# Fitting a minibinder to a putative carboxymuconolactone decarboxylase

The surface covered by the binder was mostly helical, with adjoining loops, and mixed hydrophobic side chains with polar and charged ones. It belonged to a putative carboxymuconolactone decarboxylase from Burkholderiaceae. All structures and binding effects described here were computed rather than measured.

Target sequence: MIDRSAWSERYKLGLAAIKTLEPDNGDLVLNKLREVSPRYHDINVESYGDYFGDERLSIKLRTLITLTTLAAINAYPGLIQFHAKAALEVGWTPDEIFAALEQNSLFAGYPYAISSIYTVRELFVQLGVLATEPHAE

Starting binder, 78 residues: SRRRRAELARRRRQIAQLILSYARMFGPEAGINQVKRALRKQPDVISEADVRRELERFARENTDNGRAAREVLAALDQ

In silico complex, binder last:
């Protein structure tokens, strides 16, 4: 069990990676999981550092891969939206994000790809990154 | 008019749903952070009063969204 007053270096690197993905709430990510299993929470945070900190593939590319993977397995919509926002934070454009989600159609099927596109579009409208309707003008 | 008011109401509800999604995932502090982001990024769409009205509507529900809304509202009063 990790001593919270002296976090491990892997845990600190994990928090830094998570903060890159979610600057506003990075310290809060997975905190509810800590209440259920402190060890599992620590492993998850450390794993973020292990993979997102592995520079063989940039954190920017890893963020897009994460989003498309979660979309392909029809993860909980809030989780898909979390990682779509993270993709914007690390520099992906909405157009690039939609192109990546569309590609899931080829190997994961059209229904999950389409669902993920609607889920992400809803977020981008909520964030003010996309306009809602052109005819409103 | 009527079209613009309906559009603003829809957008405000969408913003509230995002606040509640974060609050359910990460706790009421994350919900508050999403309130602050909405006020900063979309001030022409939503005020703090607008956020409170939307959250109060959700707070009447006996659902996970309702509980999250009540928690965020309580945190806003601090």
């Amino acid at each position: 069990m990790i001593d919270r007053s002296a976090w491990s270096e892997r845990y600190k690197l994990g928090l830094a990676a998570i903060k890159t993905l979610e600057p506003d709430n990075g310290d809060l990510v997975l905190n509810k999981l800590r209440e259920v299993s402190p060890r599992y929470h620590d492993i998850n945070v450390e794993s973020y550092g292990d993979y997102f900190g592995d520079e063989r593939l940039s954190i920017k590319l890893r963020t897009l891969i994460t989003l498309t993977t979660l979309a392909a397995i029809n993860a909980y919509p809030g989780l898909i939206q979390f990682h779509a926002k993270a993709a914007l934070e690390v520099g992906w454009t909405p157009d690039e994000i939609f192109a990546a989600l569309e590609q899931n159609s080829l190997f994961a099927g059209y229904p999950y790809a389409i669902s993920s596109i609607y889920t992400v579009r809803e977020l981008f409208v909520q964030l003010g990154v996309l306009a809602t309707e052109p005819h409103a003008e | 008019s009527r079209r613009r008011r309906a559009e603003l109401a829809r957008r405000r509800r969408q913003i509230a749903q995002l606040i509640l999604s974060y609050a359910r995932m990460f706790g009421p502090e994350a919900g508050i952070n999403q309130v602050k982001r909405a006020l900063r990024k979309q001030p022409d769409v939503i005020s703090e009063a607008d956020v409170r009205r939307e959250l109060e509507r959700f707070a009447r529900e006996n659902t996970d969204n309702g509980r999250a809304a009540r928690e965020v509202l309580a945190a806003l009063d601090q």

On the binder's first helix, Gln14 lay against target Gln126, and Leu18 against target Leu123, Gln126 and Leu127. Further along, the backbone of Arg24 hydrogen-bonded to target Lys32, Met25 met target Gly78, and Phe26 rested on target Val29 and Phe82. On the second helix, Asn33 hydrogen-bonded to target Asn25 and the backbone of target Asp24, while Arg37 formed a salt bridge with Asp24, close to the like-charged target Lys85.

Each round made substitutions in the parent, meaning the best binder design up to that point.

## Round 1: Arg3→His + Ala30→Asn

This variant was predicted to be a weaker binder than the parent. Arg3, on the first helix, had grazed target His135, and Ala30, on the second, had grazed target Asn25 and Leu28. The variant could not be placed reliably on the target, so its contacts were unknown and neither substitution could be singled out.

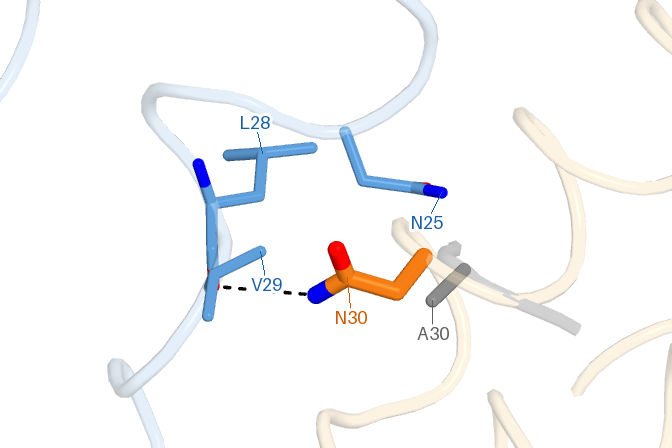
Ala30→Asn is shown with the old side chain in gray, the new one in orange, and target Asn25, Leu28 and Val29 in blue. The close-ups each come from a single predicted structure, whose polar contacts are dashed; a bond that most other predictions lack is treated as absent in the text.

## Round 2: Gln14→Phe + Met25→Phe

In the model, this variant looked like a worse binder than the parent. Two flexible first-helix side chains, which had met target Gln126 and Gly78 respectively, became rigid aromatic ones. Either ring may have been hard to accommodate, but no dependable bound structure emerged to show it.

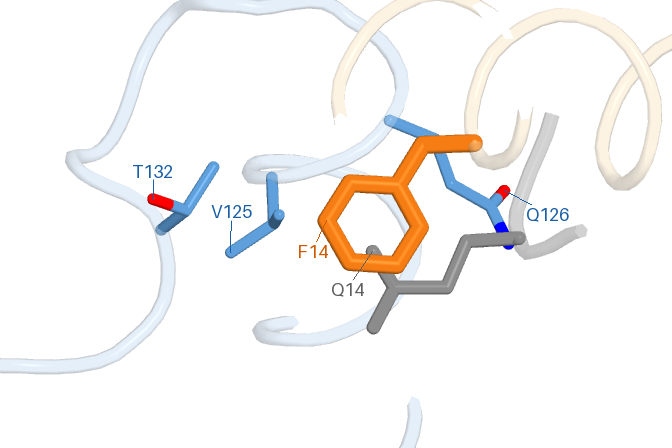
Gln14→Phe is shown beside target Val125, Gln126 and Thr132.

## Round 3: Glu7→Lys + Ala30→Glu

The binder's predicted hold on the target was weaker. Glu7, on the first helix, had no stable partner, and the variant's placement was uncertain. Glutamate at binder position 30 would bring both bulk and charge toward the hydrophobic target Leu28, a plausible cost, although the charge reversal at position 7 could also have mattered.

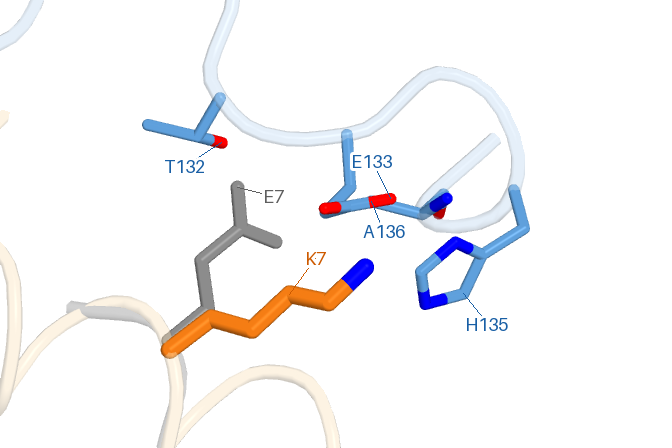
Glu7→Lys is shown near target Thr132, Glu133, His135 and Ala136, with the variant laid onto the parent's pose.

## Round 4: Ala23→Met + Ala30→Glu

The prediction marked this pair as affinity-reducing. Ala23, on the first helix, had only brushed target Lys32, much as Ala30 brushed target Asn25 and Leu28. No trustworthy arrangement was found for the longer side chains. A lightly touching alanine does not necessarily have room to grow.

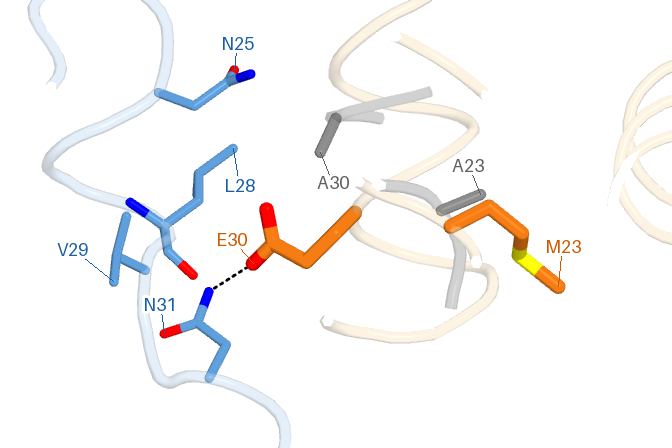
Ala23→Met + Ala30→Glu is shown with target Asn25, Leu28, Val29 and Asn31.

## Round 5: Ala6→Glu

With this substitution, the modelled complex stayed about as strong as before. Neither alanine nor glutamate at this first-helix position made lasting contact with the target, which probably explained the indifference. The parent was retained.

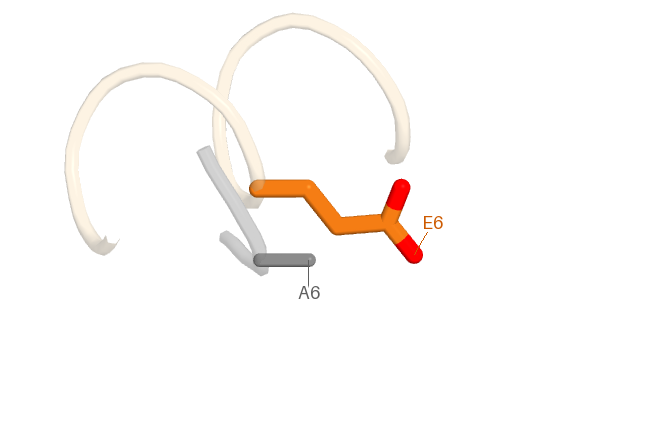
Ala6→Glu is shown with no target residue close enough to draw.

## Round 6: Ile15→Arg + Ala30→Phe

The variant was computed to bind more weakly than the parent. Ile15, on the first helix, had lightly touched target Gln126, and the new contacts could not be established. Amide, acidic and aromatic replacements of binder Ala30 had now all accompanied losses. That suggested a size limit, although each had come with a second substitution.

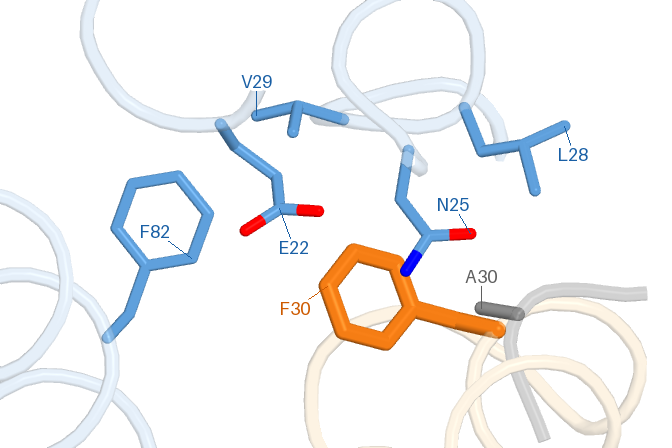
Ala30→Phe is shown among target Glu22, Asn25, Leu28, Val29 and Phe82.

## Round 7: Met25→Leu

This variant looked neither better nor worse than the parent in predicted binding. Leucine kept methionine's contact with target Gly78 and also reached target Tyr76, while binder Arg37 gained a salt bridge to target Glu89. The added contacts brought no evident advantage, and methionine stayed.

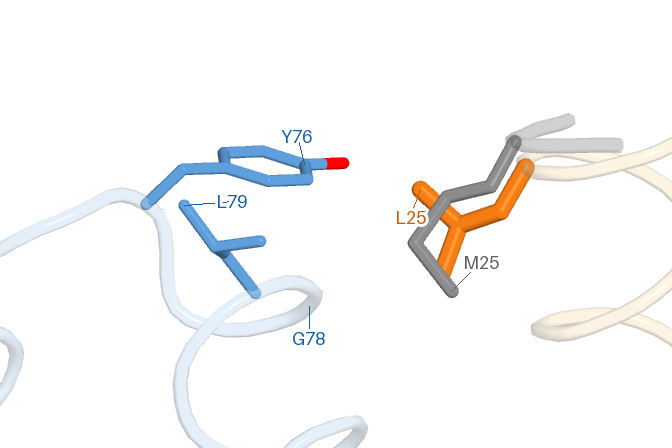
Met25→Leu is shown beside target Tyr76, Gly78 and Leu79.

## Round 8: Met25→Asn + Asn33→Lys

The binder's computed grip on the target weakened. Met25 had rested on target Gly78, and Asn33 had hydrogen-bonded to target Asp24 and Asn25. Lysine is longer than asparagine and its side chain cannot accept hydrogen bonds, so it may have disrupted that arrangement. With no reliable model of the complex, Asn25 in the binder could not be excluded as a cause.

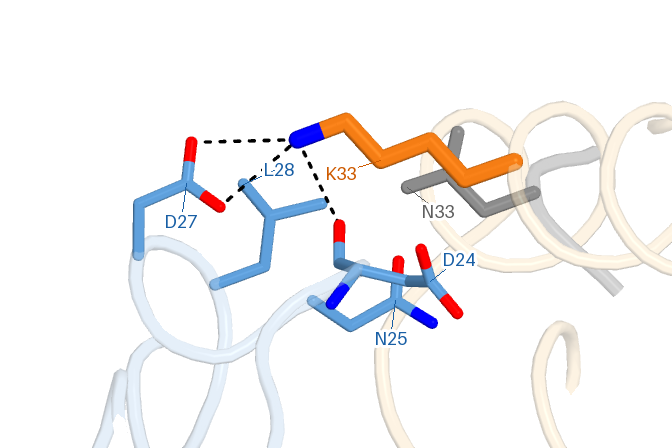
Asn33→Lys is shown with target Asp24, Asn25, Asp27 and Leu28.

## Round 9: Gln14→Leu + Gln34→Met

This pair was predicted to be strongly affinity-enhancing, and the variant became the parent. Leu14 lay against target Gln126, as glutamine had. On the second helix, Met34 kept glancing contacts with target Asn25 and Lys85 and added one with target Asp24, against which binder Arg37 now also packed.

Both substitutions replaced an amide with a nonpolar group, perhaps lowering the cost of shedding water on binding. The modest contact changes did not explain so large a gain, however, and neither substitution was tested alone.

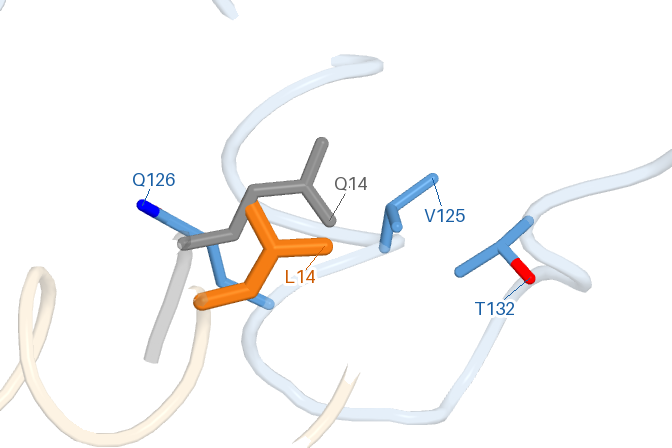
Gln14→Leu is shown beside target Val125, Gln126 and Thr132.

## Round 10: Glu29→Leu

The predicted strength of the complex stayed about the same, and leucine was not kept. Glu29, on the second helix, had pressed against target Leu28 while sitting near the like-charged target Asp27. Leucine removed the charge but only skimmed Leu28, so relief of repulsion may have been offset by poorer packing.

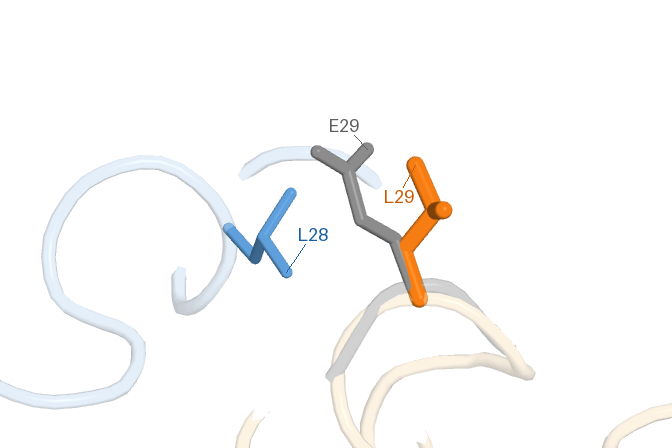
Glu29→Leu is shown next to target Leu28.

## Round 11: Ala6→Glu

Made in the new parent, this substitution was predicted to give an equally effective binder. Position 6 again had no steady partner on the target with either side chain, and alanine remained.

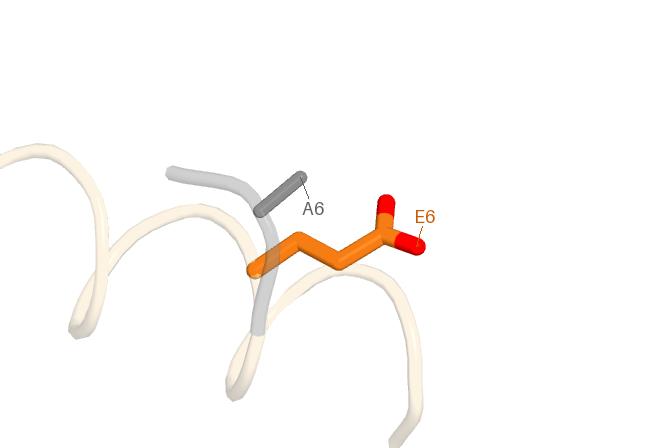
Ala6→Glu is shown without target residues, none being near enough to draw.

## Round 12: Phe26→Leu

The modelled variant looked like neither a better nor a worse binder, and the parent stood. Phenylalanine had contacted target Val29 and Phe82, whereas leucine settled against target Asn25. An aromatic ring therefore seemed dispensable when another hydrophobic side chain could pack nearby.

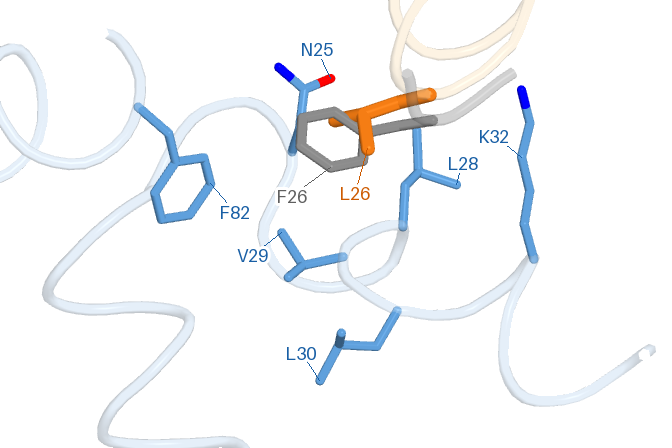
Phe26→Leu is shown among target Asn25, Leu28, Val29, Leu30, Lys32 and Phe82.

## Round 13: Phe26→Lys

The binder's predicted hold was far weaker. Lysine lost the contact with target Phe82 and scarcely reached target Val29. Hydrogen bonds also disappeared between the binder's Arg24 backbone and target Lys32, and between binder Glu7 and target Thr132. Since leucine had been tolerated, the likely problem was a positive charge on a hydrophobic patch near Lys32.

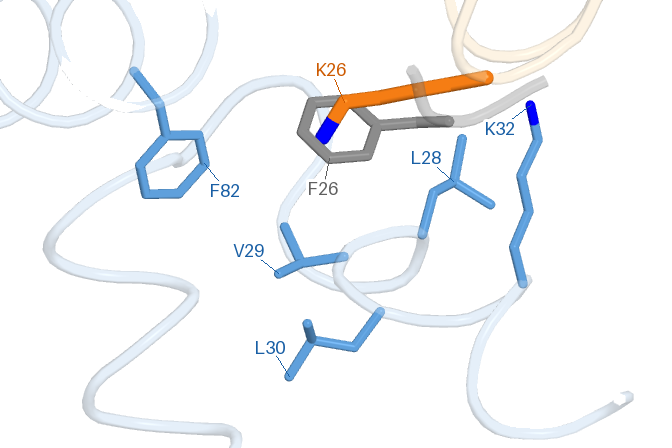
Phe26→Lys is shown among target Leu28, Val29, Leu30, Lys32 and Phe82.

## Round 14: Leu18→Asp + Gln42→Met

The computed effect was sharply affinity-reducing. Leu18 had nestled against target Gln126 and Leu127, and Gln42, in a binder loop, had hydrogen-bonded to the Leu127 backbone. No convincing binding geometry emerged for the variant. Burying a carboxylate in place of leucine would be costly, but methionine also lacks glutamine's hydrogen-bonding amide, and the two effects were not separated.

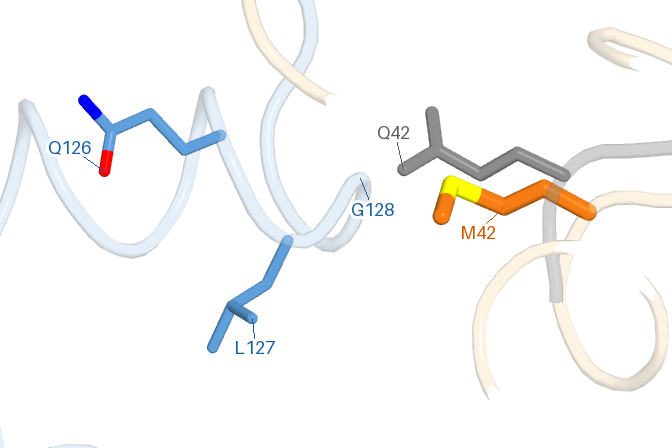
Gln42→Met is shown beside target Gln126, Leu127 and Gly128.

## Round 15: Leu14→Ala + Gln42→Asn

The complex was predicted to hold together about as before, so the parent was kept. Alanine still reached target Gln126, but the shorter amide at position 42 lost the bond to target Leu127. Binder Tyr22 gained a hydrogen bond to target Glu22, while binder Glu7 lost its bond to target Thr132 and binder Arg37 its packing against target Lys85. Neither leucine's bulk nor the loop's bond appeared essential, though compensation was possible.

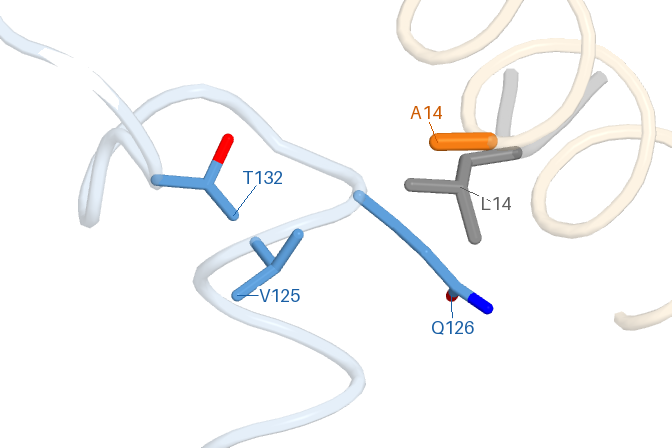
Leu14→Ala is shown beside target Val125, Gln126 and Thr132.

## Round 16: Glu29→Ala + Gln42→His

This variant was expected to bind about as well as the parent, and was not carried forward. Ala29 only grazed target Leu28 but removed the charge near target Asp27. His42 brushed target Leu127 without glutamine's hydrogen bond. Binder Leu14 gained contact with target Val125, while binder Glu7 and Arg37 lost the same contacts as in round 15. This further tolerance at position 42 pointed toward Leu18→Asp as the likelier cause of the loss in round 14.

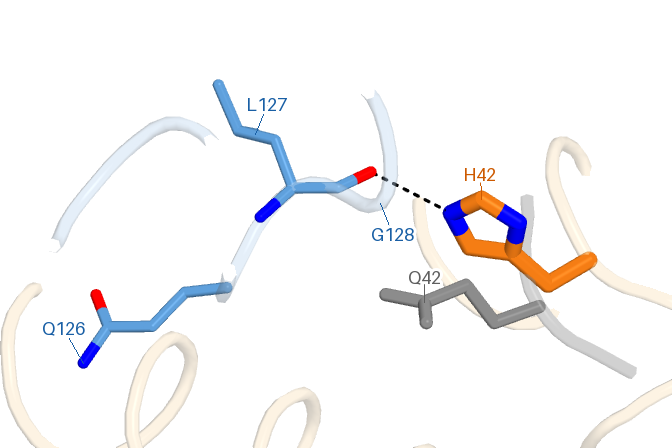
Gln42→His is shown beside target Gln126, Leu127 and Gly128.

## Round 17: Met25→Asp

In the prediction, this variant looked like a far better binder than the parent, which it replaced. Methionine had made only faint contact with target Lys32 and Gly78 in that parent. Asp25 hydrogen-bonded to Lys32 through its own backbone. Its negative charge may also have suited the nearby lysine, although no salt bridge was seen. Because the substitution came alone, the gain could be assigned to it.

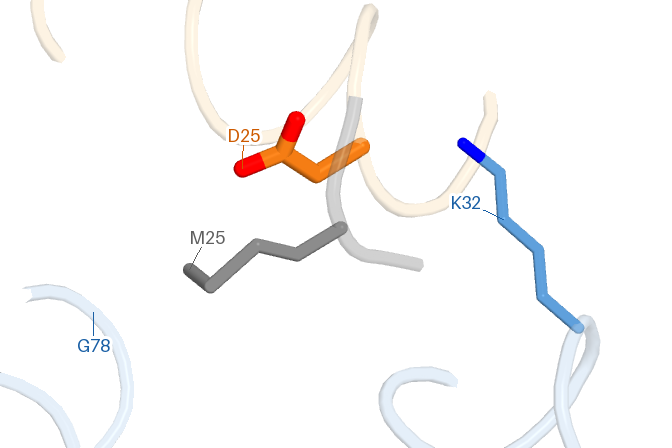
Met25→Asp is shown with target Lys32 and Gly78.

## The design with Gln14→Leu + Met25→Asp + Gln34→Met

The best design overall carried the substitutions from rounds 9 and 17. It was predicted to bind far better than the starting design, with a confidently modelled interface.

Final sequence: SRRRRAELARRRRLIAQLILSYARDFGPEAGINMVKRALRKQPDVISEADVRRELERFARENTDNGRAAREVLAALDQ

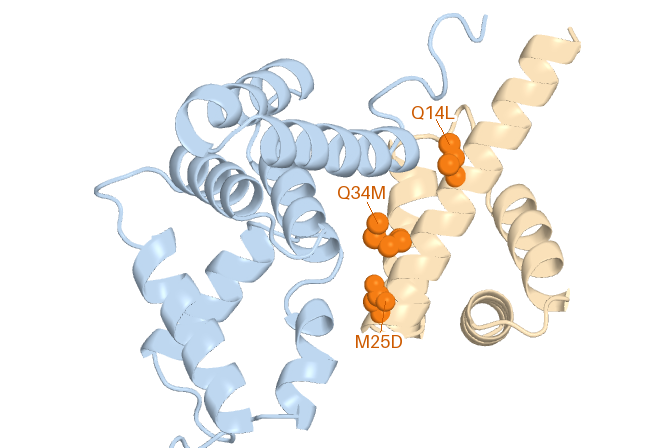
The whole final complex is shown with the target in pale blue, the binder in pale orange, and the side chains that differ from the start as orange spheres.

## What this target wants from a binder

In the final model, the binder's first helix spanned two regions. In one, Arg10 met target Thr132, Leu14 met target Val125 and Gln126, and Leu18 met target Gln126 and Leu127. In the other, Phe26 lay on target Val29, and the backbones of Arg24 and Asp25 held target Lys32. The second helix supplied a polar network: Asn33 hydrogen-bonded to target Asp24 and Asn25, Arg37 and Arg40 formed salt bridges with Asp24, and Arg37 also paired with target Glu89.

The predictions most directly favored aspartate at binder position 25 and a hydrophobic residue, phenylalanine or leucine, at 26. They favored Leu14 and Met34 as a pair, although alanine at 14 was tolerated in one combination. Less certainly, because the evidence came from paired substitutions, they favored keeping a hydrophobic Leu18, a small Ala30 and a hydrogen-bonding Asn33. Binder positions 6, 29 and 42 accepted some changes without benefit.

The clearest thing to avoid, by these predictions, was lysine at binder position 26, followed more tentatively by aspartate at 18, larger side chains at 30 and lysine at 33.